Interviewer: We have an 84-residue minibinder and its target, a DUF6916 domain-containing protein from Alphaproteobacteria.

Target sequence: MKLPTPEDFEPWVGKVVRVLTVPEPVEVRLLRLHRKAHLVNEFREPFTLIFESPETVYLLDETYEFDCGNGGPYPIAISQLQPRPGQPRLYQATFC

Starting design: QNLQLRYQQAFVQMLRILREKGIIDPSLEFGFVPRPKGNREIFIFEIDYEEGDINLEVEAIVSEDGRSVEILEVYKNGELVYRR

Structure prediction before any mutation:
Amino acid sequence: MKLPTPEDFEPWVGKVVRVLTVPEPVEVRLLRLHRKAHLVNEFREPFTLIFESPETVYLLDETYEFDCGNGGPYPIAISQLQPRPGQPRLYQATFC
Amino acid sequence: QNLQLRYQQAFVQMLRILREKGIIDPSLEFGFVPRPKGNREIFIFEIDYEEGDINLEVEAIVSEDGRSVEILEVYKNGELVYRR
């Protein structure tokens, strides 16, 4: 079993990925990856992903399967950031 | 067992609780590292925004699957701001 790494996601920054929801998948964009080097322990550098969706797409604070093409799907728990009207929705995925 | 996922799920629950209590701004992106407190159920999460601009230490009981957390104490920038 392989832990996801920043390198698994870096090729996808700026690109659309699929969230494997039912009855049909939804598309979100991987907006950015942010490394948290100041939190690093001896074994791993923590990092976060920010995904964005159109305002009409609404994902819950839940674990979804993310399909980034050739490495997945990855089970990723996401948390919604405070929405701003008329702007895309943002979701944080945080890896430790 | 997927330990990374357990910690991710616990962190999502912590963010919801901390936002509901008004301890953190729901628009901010936080990172975290968990530290065990001597057993498999109690952890201290160090939670951080912008290299220490906001730093929290959250002591919590975390379920085996990470989908339920019980926050025991929260320190924000070194100040106790919540105790069960």
């Amino acid at each position: 079993m392989k832990l996801p790494t920043p390198e698994d996601f870096e090729p996808w920054v700026g690109k659309v990925v699929r969230v494997l929801t039912v009855p049909e998948p939804v598309e979100v964009r991987l907006l950015r990856l942010h490394r948290k080097a100041h939190l690093v322990n001896e074994f791993r550098e923590p990092f976060t992903l920010i995904f964005e969706s159109p305002e009409t797409v609404y994902l819950l604070d839940e674990t979804y399967e993310f399909d980034c093409g050739n490495g997945g799907p990855y089970p990723i728990a996401i948390s919604q950031l405070q929405p701003r009207p008329g702007q895309p929705r943002l979701y944080q995925a945080t890896f430790c | 067992q997927n330990l990374q996922l357990r910690y991710q799920q616990a962190f999502v629950q912590m963010l919801r609780i901390l936002r509901e209590k008004g301890i953190i701004d729901p628009s901010l992106e936080f990172g975290f590292v968990p530290r065990p407190k001597g057993n498999r159920e109690i952890f201290i999460f160090e939670i951080d925004y912008e290299e220490g601009d906001i730093n929290l230490e959250v002591e919590a009981i975390v379920s085996e699957d990470g989908r339920s957390v019980e926050i025991l104490e929260v320190y924000k920038n070194g100040e106790l701001v919540y105790r069960r």

How does the binder sit?

Designer: Its first helix lies across target strand residues P75 to S79, T94 and F95. Its first strand runs alongside target Q92 and T94, and the preceding loop meets target Q82. Every structure and binding outcome here comes from computation, not experiment.

Interviewer: On the binder's helix, Q8 hydrogen-bonds to the backbone of target T94, and F11 rests against that threonine. What about Q8I with F11H?

Designer: The pair is predicted to weaken binding greatly. H11 still meets target T94, and I8 touches target L3 and F95, but its side chain cannot hydrogen-bond, which may contribute.

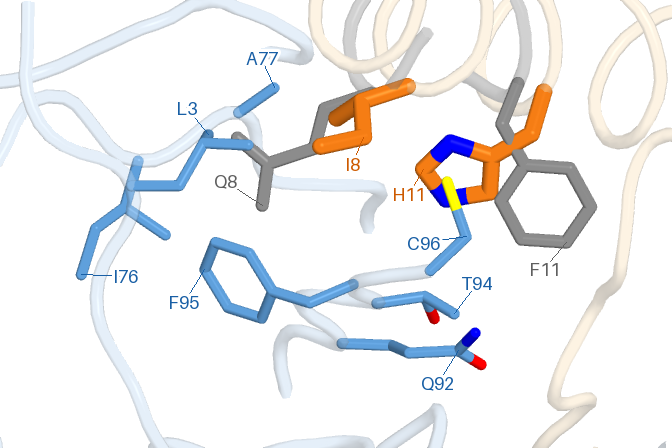
Q8I and F11H, with old side chains gray, new ones orange and target residues, including L3, T94 and F95, blue. Dashes in these pictures mark polar contacts in a single prediction; the text goes by what most predictions agree on, which may be fewer bonds.

Interviewer: Binder V12 nestles among target D61, A77, I78 and S79, while F32, on the binder's first strand, covers target T94 and C96. And V12R with F32R?

Designer: That is computed to be highly unfavorable. No reliable pose emerges, so I can only infer that these snug sites accommodate long, charged side chains poorly.

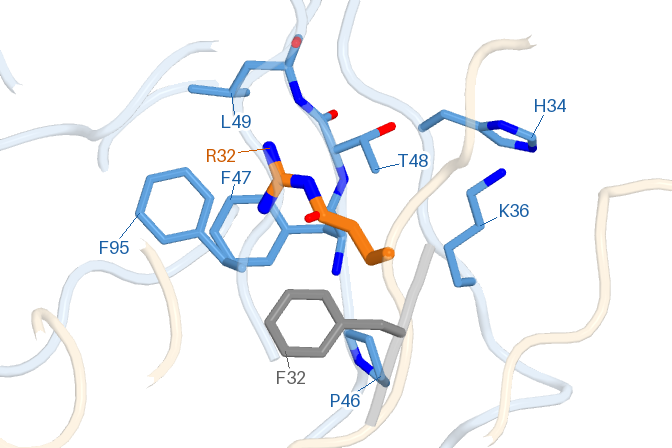
F32R, laid onto the earlier design's pose, near target P46, T48 and F95.

Interviewer: Suppose V12L comes with P26G, at the loop proline that touches target Q82?

Designer: Those mutations are predicted to impair binding severely. The backbone bond to target Q82 survives, but L12 loses target D61, and binder R19 loses its bonds to target S79 and Q80. Leucine may crowd the helix, or glycine may loosen the loop.

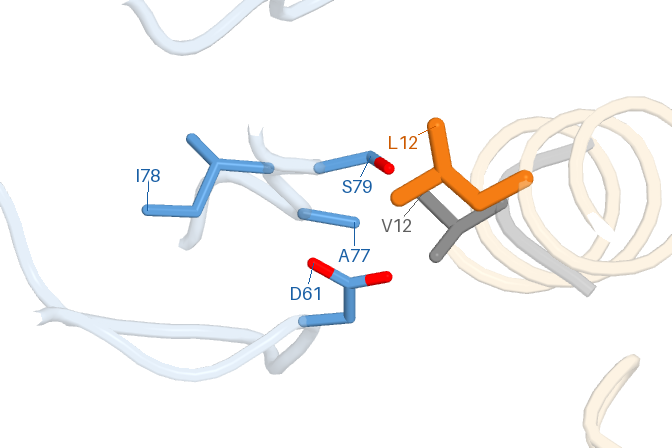
V12L among target D61, A77, I78 and S79.

Interviewer: Y7, on the binder's helix, leans on target C96. How does Y7V fare with Q8L?

Designer: It is predicted to be harmful. V7 hardly reaches target C96, and L8 keeps target F95 without the backbone hydrogen bond. Either loss could matter.

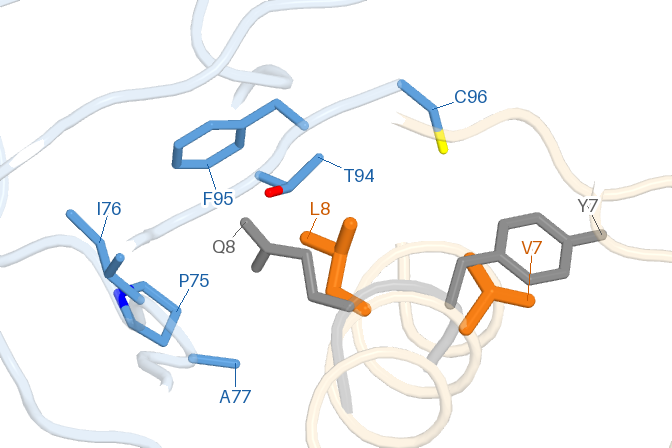
Q8L and Y7V beside target T94, F95 and C96.

Interviewer: Binder R16 touches target D61 from the helix. On the strand, binder E29 forms salt bridges with target R32 and K36. What do R16G and E29R do?

Designer: They are predicted to weaken binding. G16 has no lasting contact, and R29, though touching target L81, brings a positive charge near target R32. This basic patch probably prefers an acid.

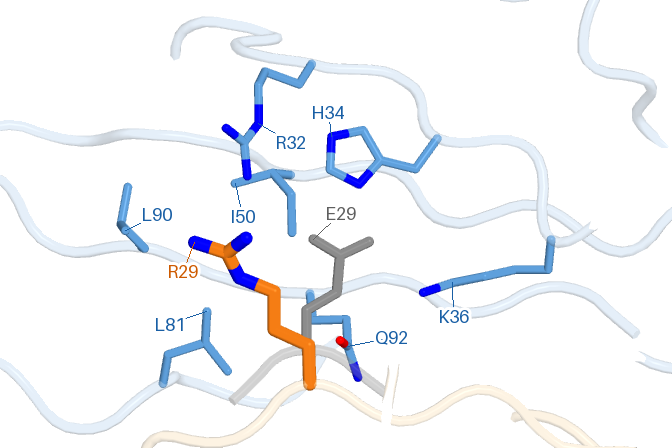
E29R with target R32, H34, K36 and L81.

Interviewer: Binder F30 hydrogen-bonds through its backbone to target Q92 and T94. What if F30Q accompanies Q8L?

Designer: The design is computed to be very unfavorable. Its placement is too uncertain for contacts to explain why.

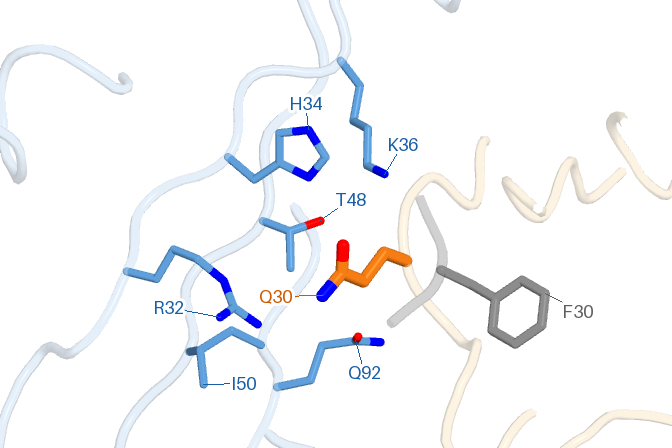
F30Q near target T48, I50 and Q92.

Interviewer: And F30T with D48Q? Binder D48, on the second strand, contacts target H38 and L39, hydrogen-bonding to the histidine.

Designer: This pair is predicted to improve binding, and the design replaces the start as the incumbent. T30 adds a side-chain hydrogen bond to target Q92, while Q48 keeps its neighbors but loses its bond. Threonine suits strands and may help, though neither mutation is isolated.

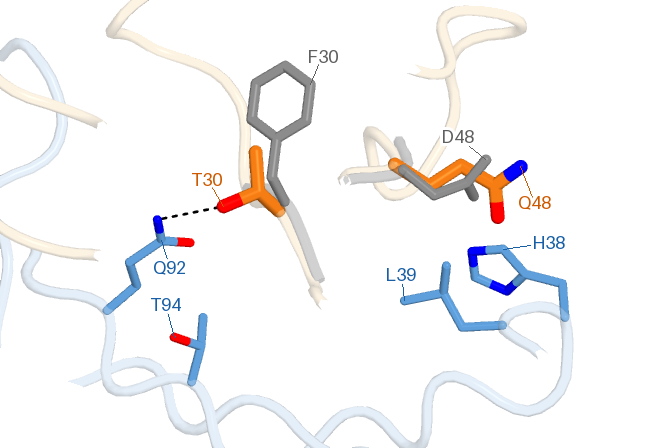
F30T and D48Q with target H38, L39, Q92 and T94.

Interviewer: Early in the incumbent's helix, Q4 bonds to the backbone of target C96, and L5 lies against target T63 and P75. What about Q4M with L5H?

Designer: That is predicted to be very harmful. M4 touches target L3 and C96 without the hydrogen bond, and H5 only grazes target T63. This end of the helix probably loses its anchoring.

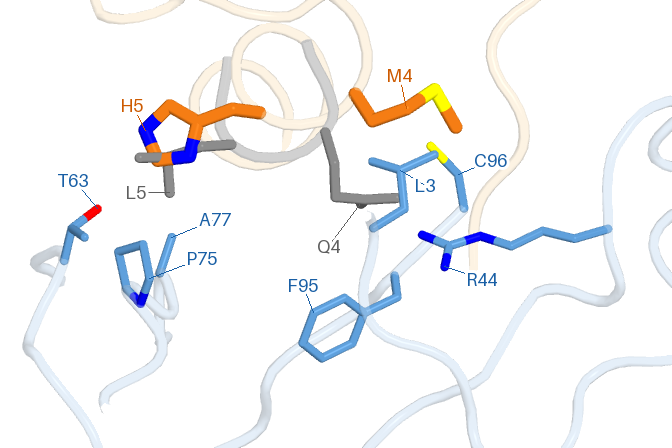
Q4M and L5H near target L3, T63, P75 and C96.

Interviewer: Binder Q8 now bonds to the backbones of target A77 and T94, and binder Y7 still meets target C96. How about Y7F with Q8Y?

Designer: They are predicted to weaken binding sharply. Y8 bonds to target R44 and C96 instead, while binder F7 and Q4 both lose that cysteine. The bulky ring at position 8 may displace the helix.

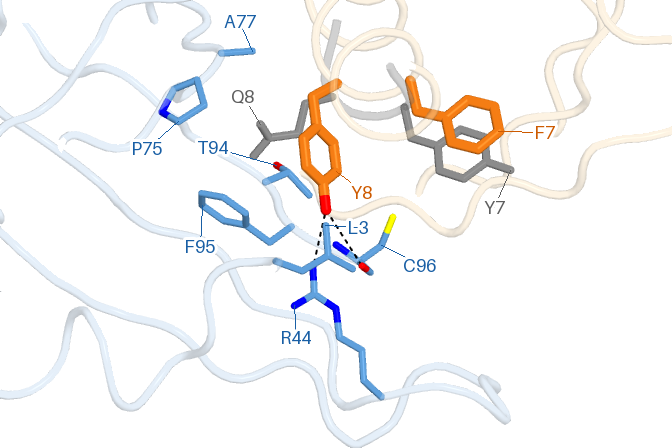
Q8Y and Y7F with target R44, A77, F95 and C96.

Interviewer: Binder G31, in the strand, skims target K36, L39, T48 and T94. Binder R35, in a loop, bonds to the backbone of target V40. What follows from G31N and R35M?

Designer: The combination is computed to be strongly unfavorable. N31 gains nothing, M35 disengages, and binder E29 loses its salt bridge to target K36. A side chain at 31 might disturb the strand, but the missing arginine could also be responsible.

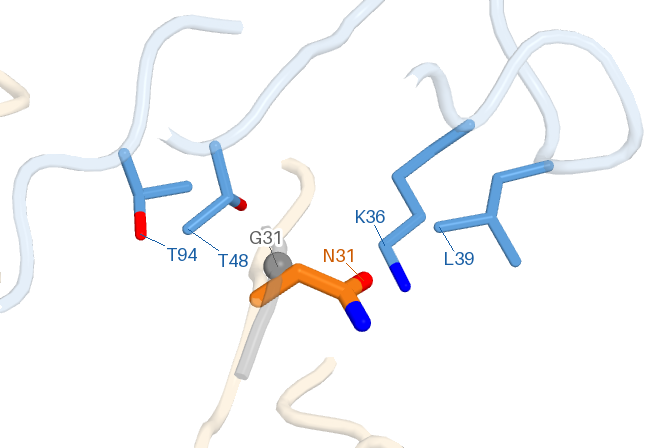
G31N among target K36, L39, T48 and T94.

Interviewer: E50, in a binder loop, also pairs with target K36. What about E50D, plus L5F beside target T63 and P75?

Designer: Together they are predicted to impair binding. F5 keeps only target T63, and D50 loses the salt bridge, perhaps because aspartate has less reach.

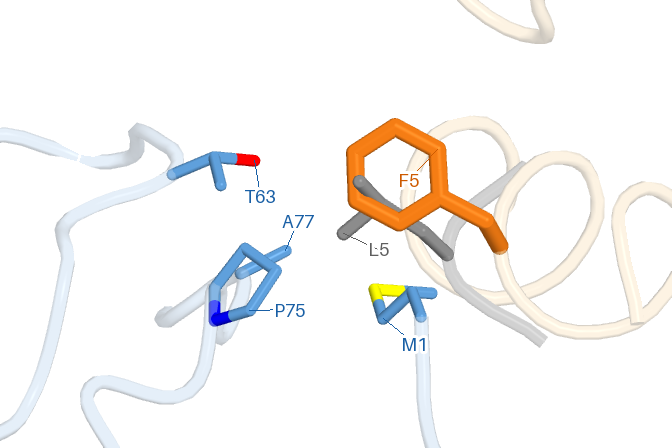
L5F near target M1, T63, P75 and A77.

Interviewer: Binder E29 bonds to target H34 and K36, and binder E46, on the second strand, touches target L39. Suppose we take E29M and E46Q?

Designer: Removing both charges is predicted to be harmful. Q46 retains its contact, and M29 still fits against target H34, T48 and I50. That suggests packing cannot replace glutamate's polar bonds.

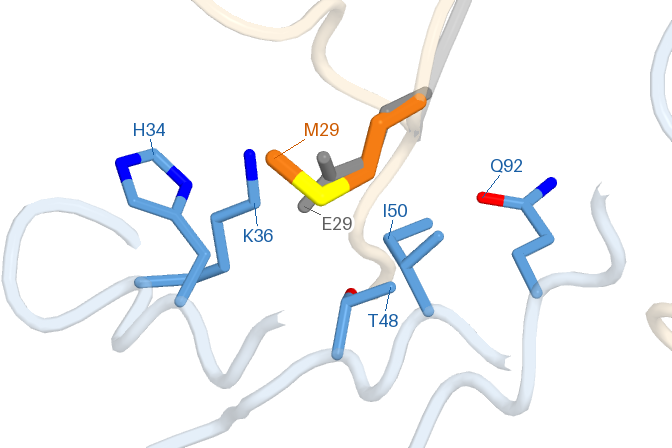
E29M with target H34, K36, T48 and I50.

Interviewer: L15, on the binder's helix, only brushes target S79 and Q92. What about L15Y with Q8W, at the glutamine that holds the target's backbone?

Designer: They are predicted to impair binding greatly. Y15 bonds to target Q92 and W8 keeps the bond to target T94, but the one to target A77 disappears, and binder Q4 and L5 shed contacts. Size may matter at position 8 as well as hydrogen bonding.

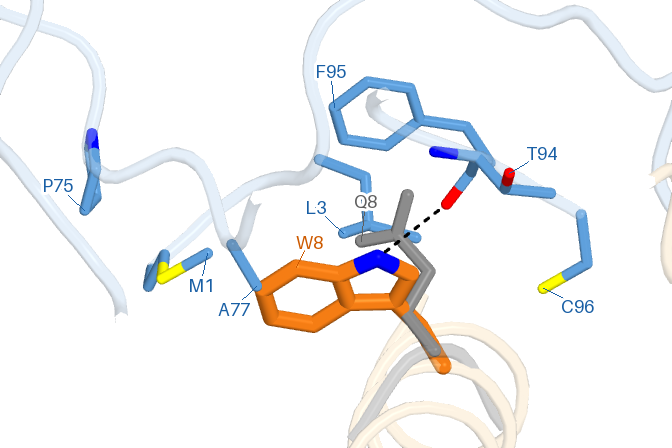
Q8W, with the old binder laid onto the new pose, near target L3, A77, T94 and F95.

Interviewer: What happens with F32K and E50R, changing the ring over target T94 and C96 and the acid paired with target K36?

Designer: This design is computed to be markedly unfavorable. K32 shifts to target K36 and L39, and R50 trades the salt bridge for a bond to target H34. Losing a hydrophobic anchor while adding positive charge probably unsettles the pose.

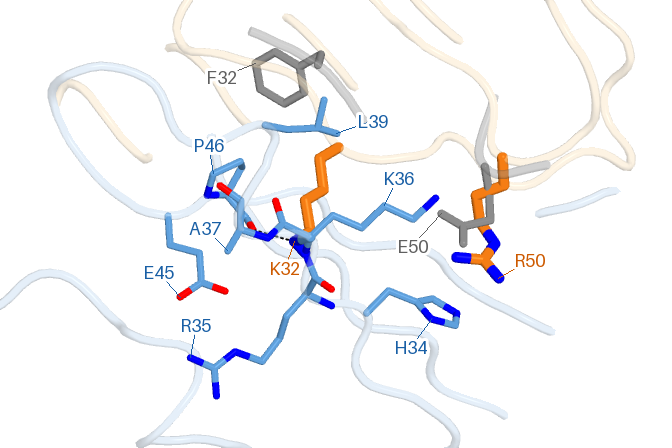
F32K and E50R, with the old binder laid onto the new pose, near target H34, K36 and L39.

Interviewer: Binder L3, on the helix, has no stable partner, and binder P26 contacts only target Q82. How do L3R and P26Y fare?

Designer: They are predicted to strengthen binding, and both join the incumbent. R3 reaches target F43, Y26 spreads along target Q80 to P83, and binder S27 makes the backbone bond to target Q82. Both larger side chains cover additional surface, so either could supply the gain.

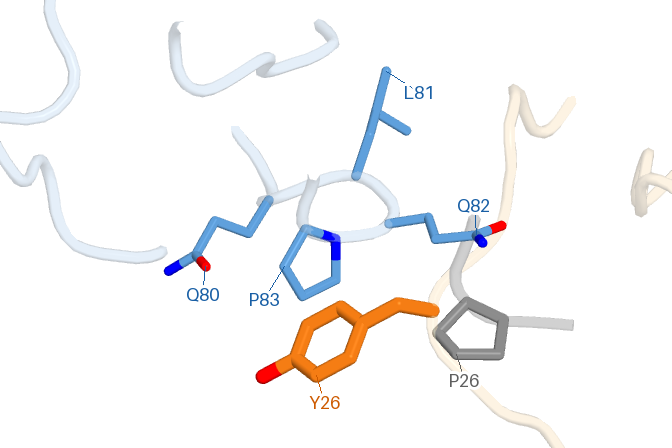
P26Y beside target Q80, L81, Q82 and P83.

Interviewer: In this incumbent, E29 still holds target H34 and K36, and F32 covers target T94 and C96. What about E29V with F32E?

Designer: That is predicted to be severely harmful. V29 makes only a backbone bond to target Q92, and E32 scarcely meets target C96. Each site seems to receive chemistry better suited to the other.

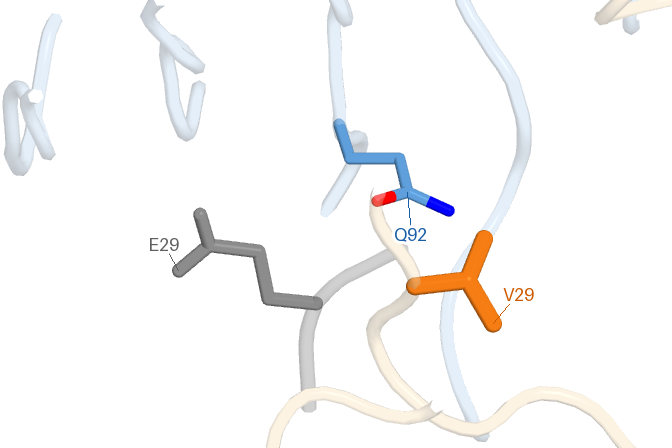
E29V, with the old binder laid onto the new pose, beside target Q92.

Interviewer: And F32Q at that same ring, with Q48M, where the binder's glutamine now just grazes target K36?

Designer: These mutations are predicted to weaken binding by a wide margin. Q32 keeps both neighbors and even hydrogen-bonds to target T94, while M48 finds no steady partner. The contacts explain little, though the lost aromatic surface may count.

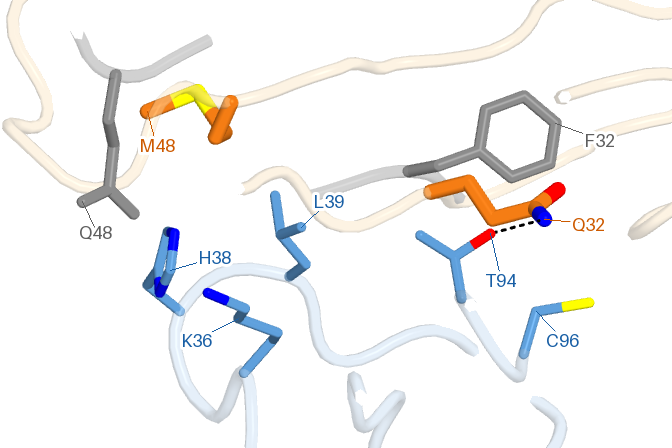
F32Q and Q48M with target K36, T94 and C96.

Interviewer: What about E29Y and Q48N, at two positions that meet target K36?

Designer: The pair is computed to be unfavorable. Y29 rests against target H34 and K36, and N48 hydrogen-bonds to that lysine, apparently without making up for the lost salt bridge.

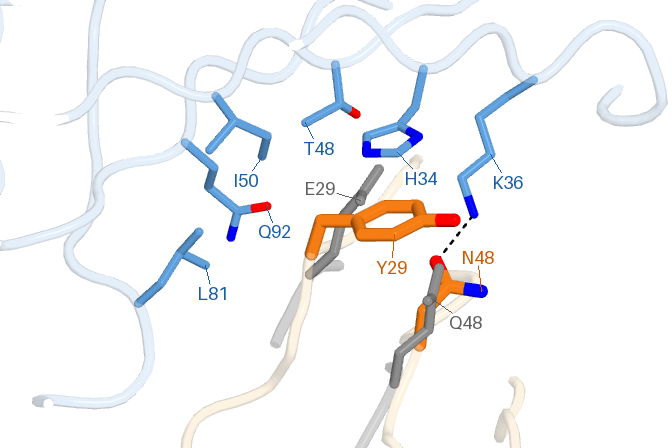
E29Y and Q48N near target H34, K36, T48 and I50.

Interviewer: Which design comes out best?

Designer: The incumbent carrying L3R, P26Y, F30T and D48Q. Its modelled interface is confident, and together the mutations are predicted to improve binding greatly over the start.

Final design: QNRQLRYQQAFVQMLRILREKGIIDYSLETGFVPRPKGNREIFIFEIQYEEGDINLEVEAIVSEDGRSVEILEVYKNGELVYRR

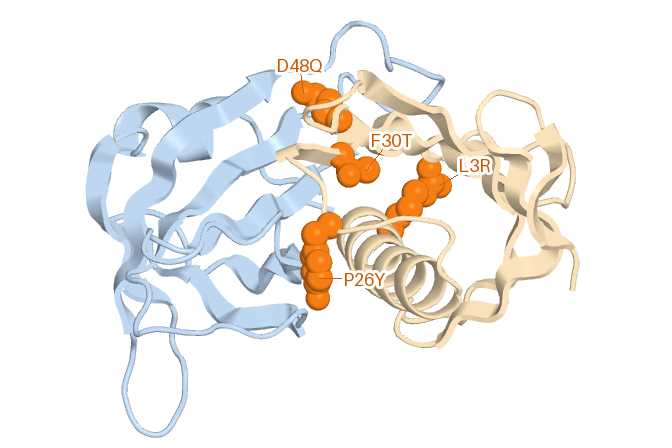
The final complex, with the target pale blue, the binder pale orange and side chains that differ from the start as orange spheres.

Interviewer: So what does this target want from a binder?

Designer: The mutations all come in pairs, so individual preferences are inferences. On the binder's helix, the predictions favor glutamines at 4 and 8 to hydrogen-bond with the target's backbone, leucine at 5 and a compact valine at 12. On its strand, they favor glutamate at 29 facing target H34 and K36, and phenylalanine at 32 over target T94 and C96. They also favor threonine at 30 together with glutamine at 48, and arginine at 3 together with tyrosine at 26, which reach the target's loops.

They argue against aliphatic or bulky aromatic replacements at 8, larger residues at 12, losing the acid at 29, and polar or charged side chains at 32.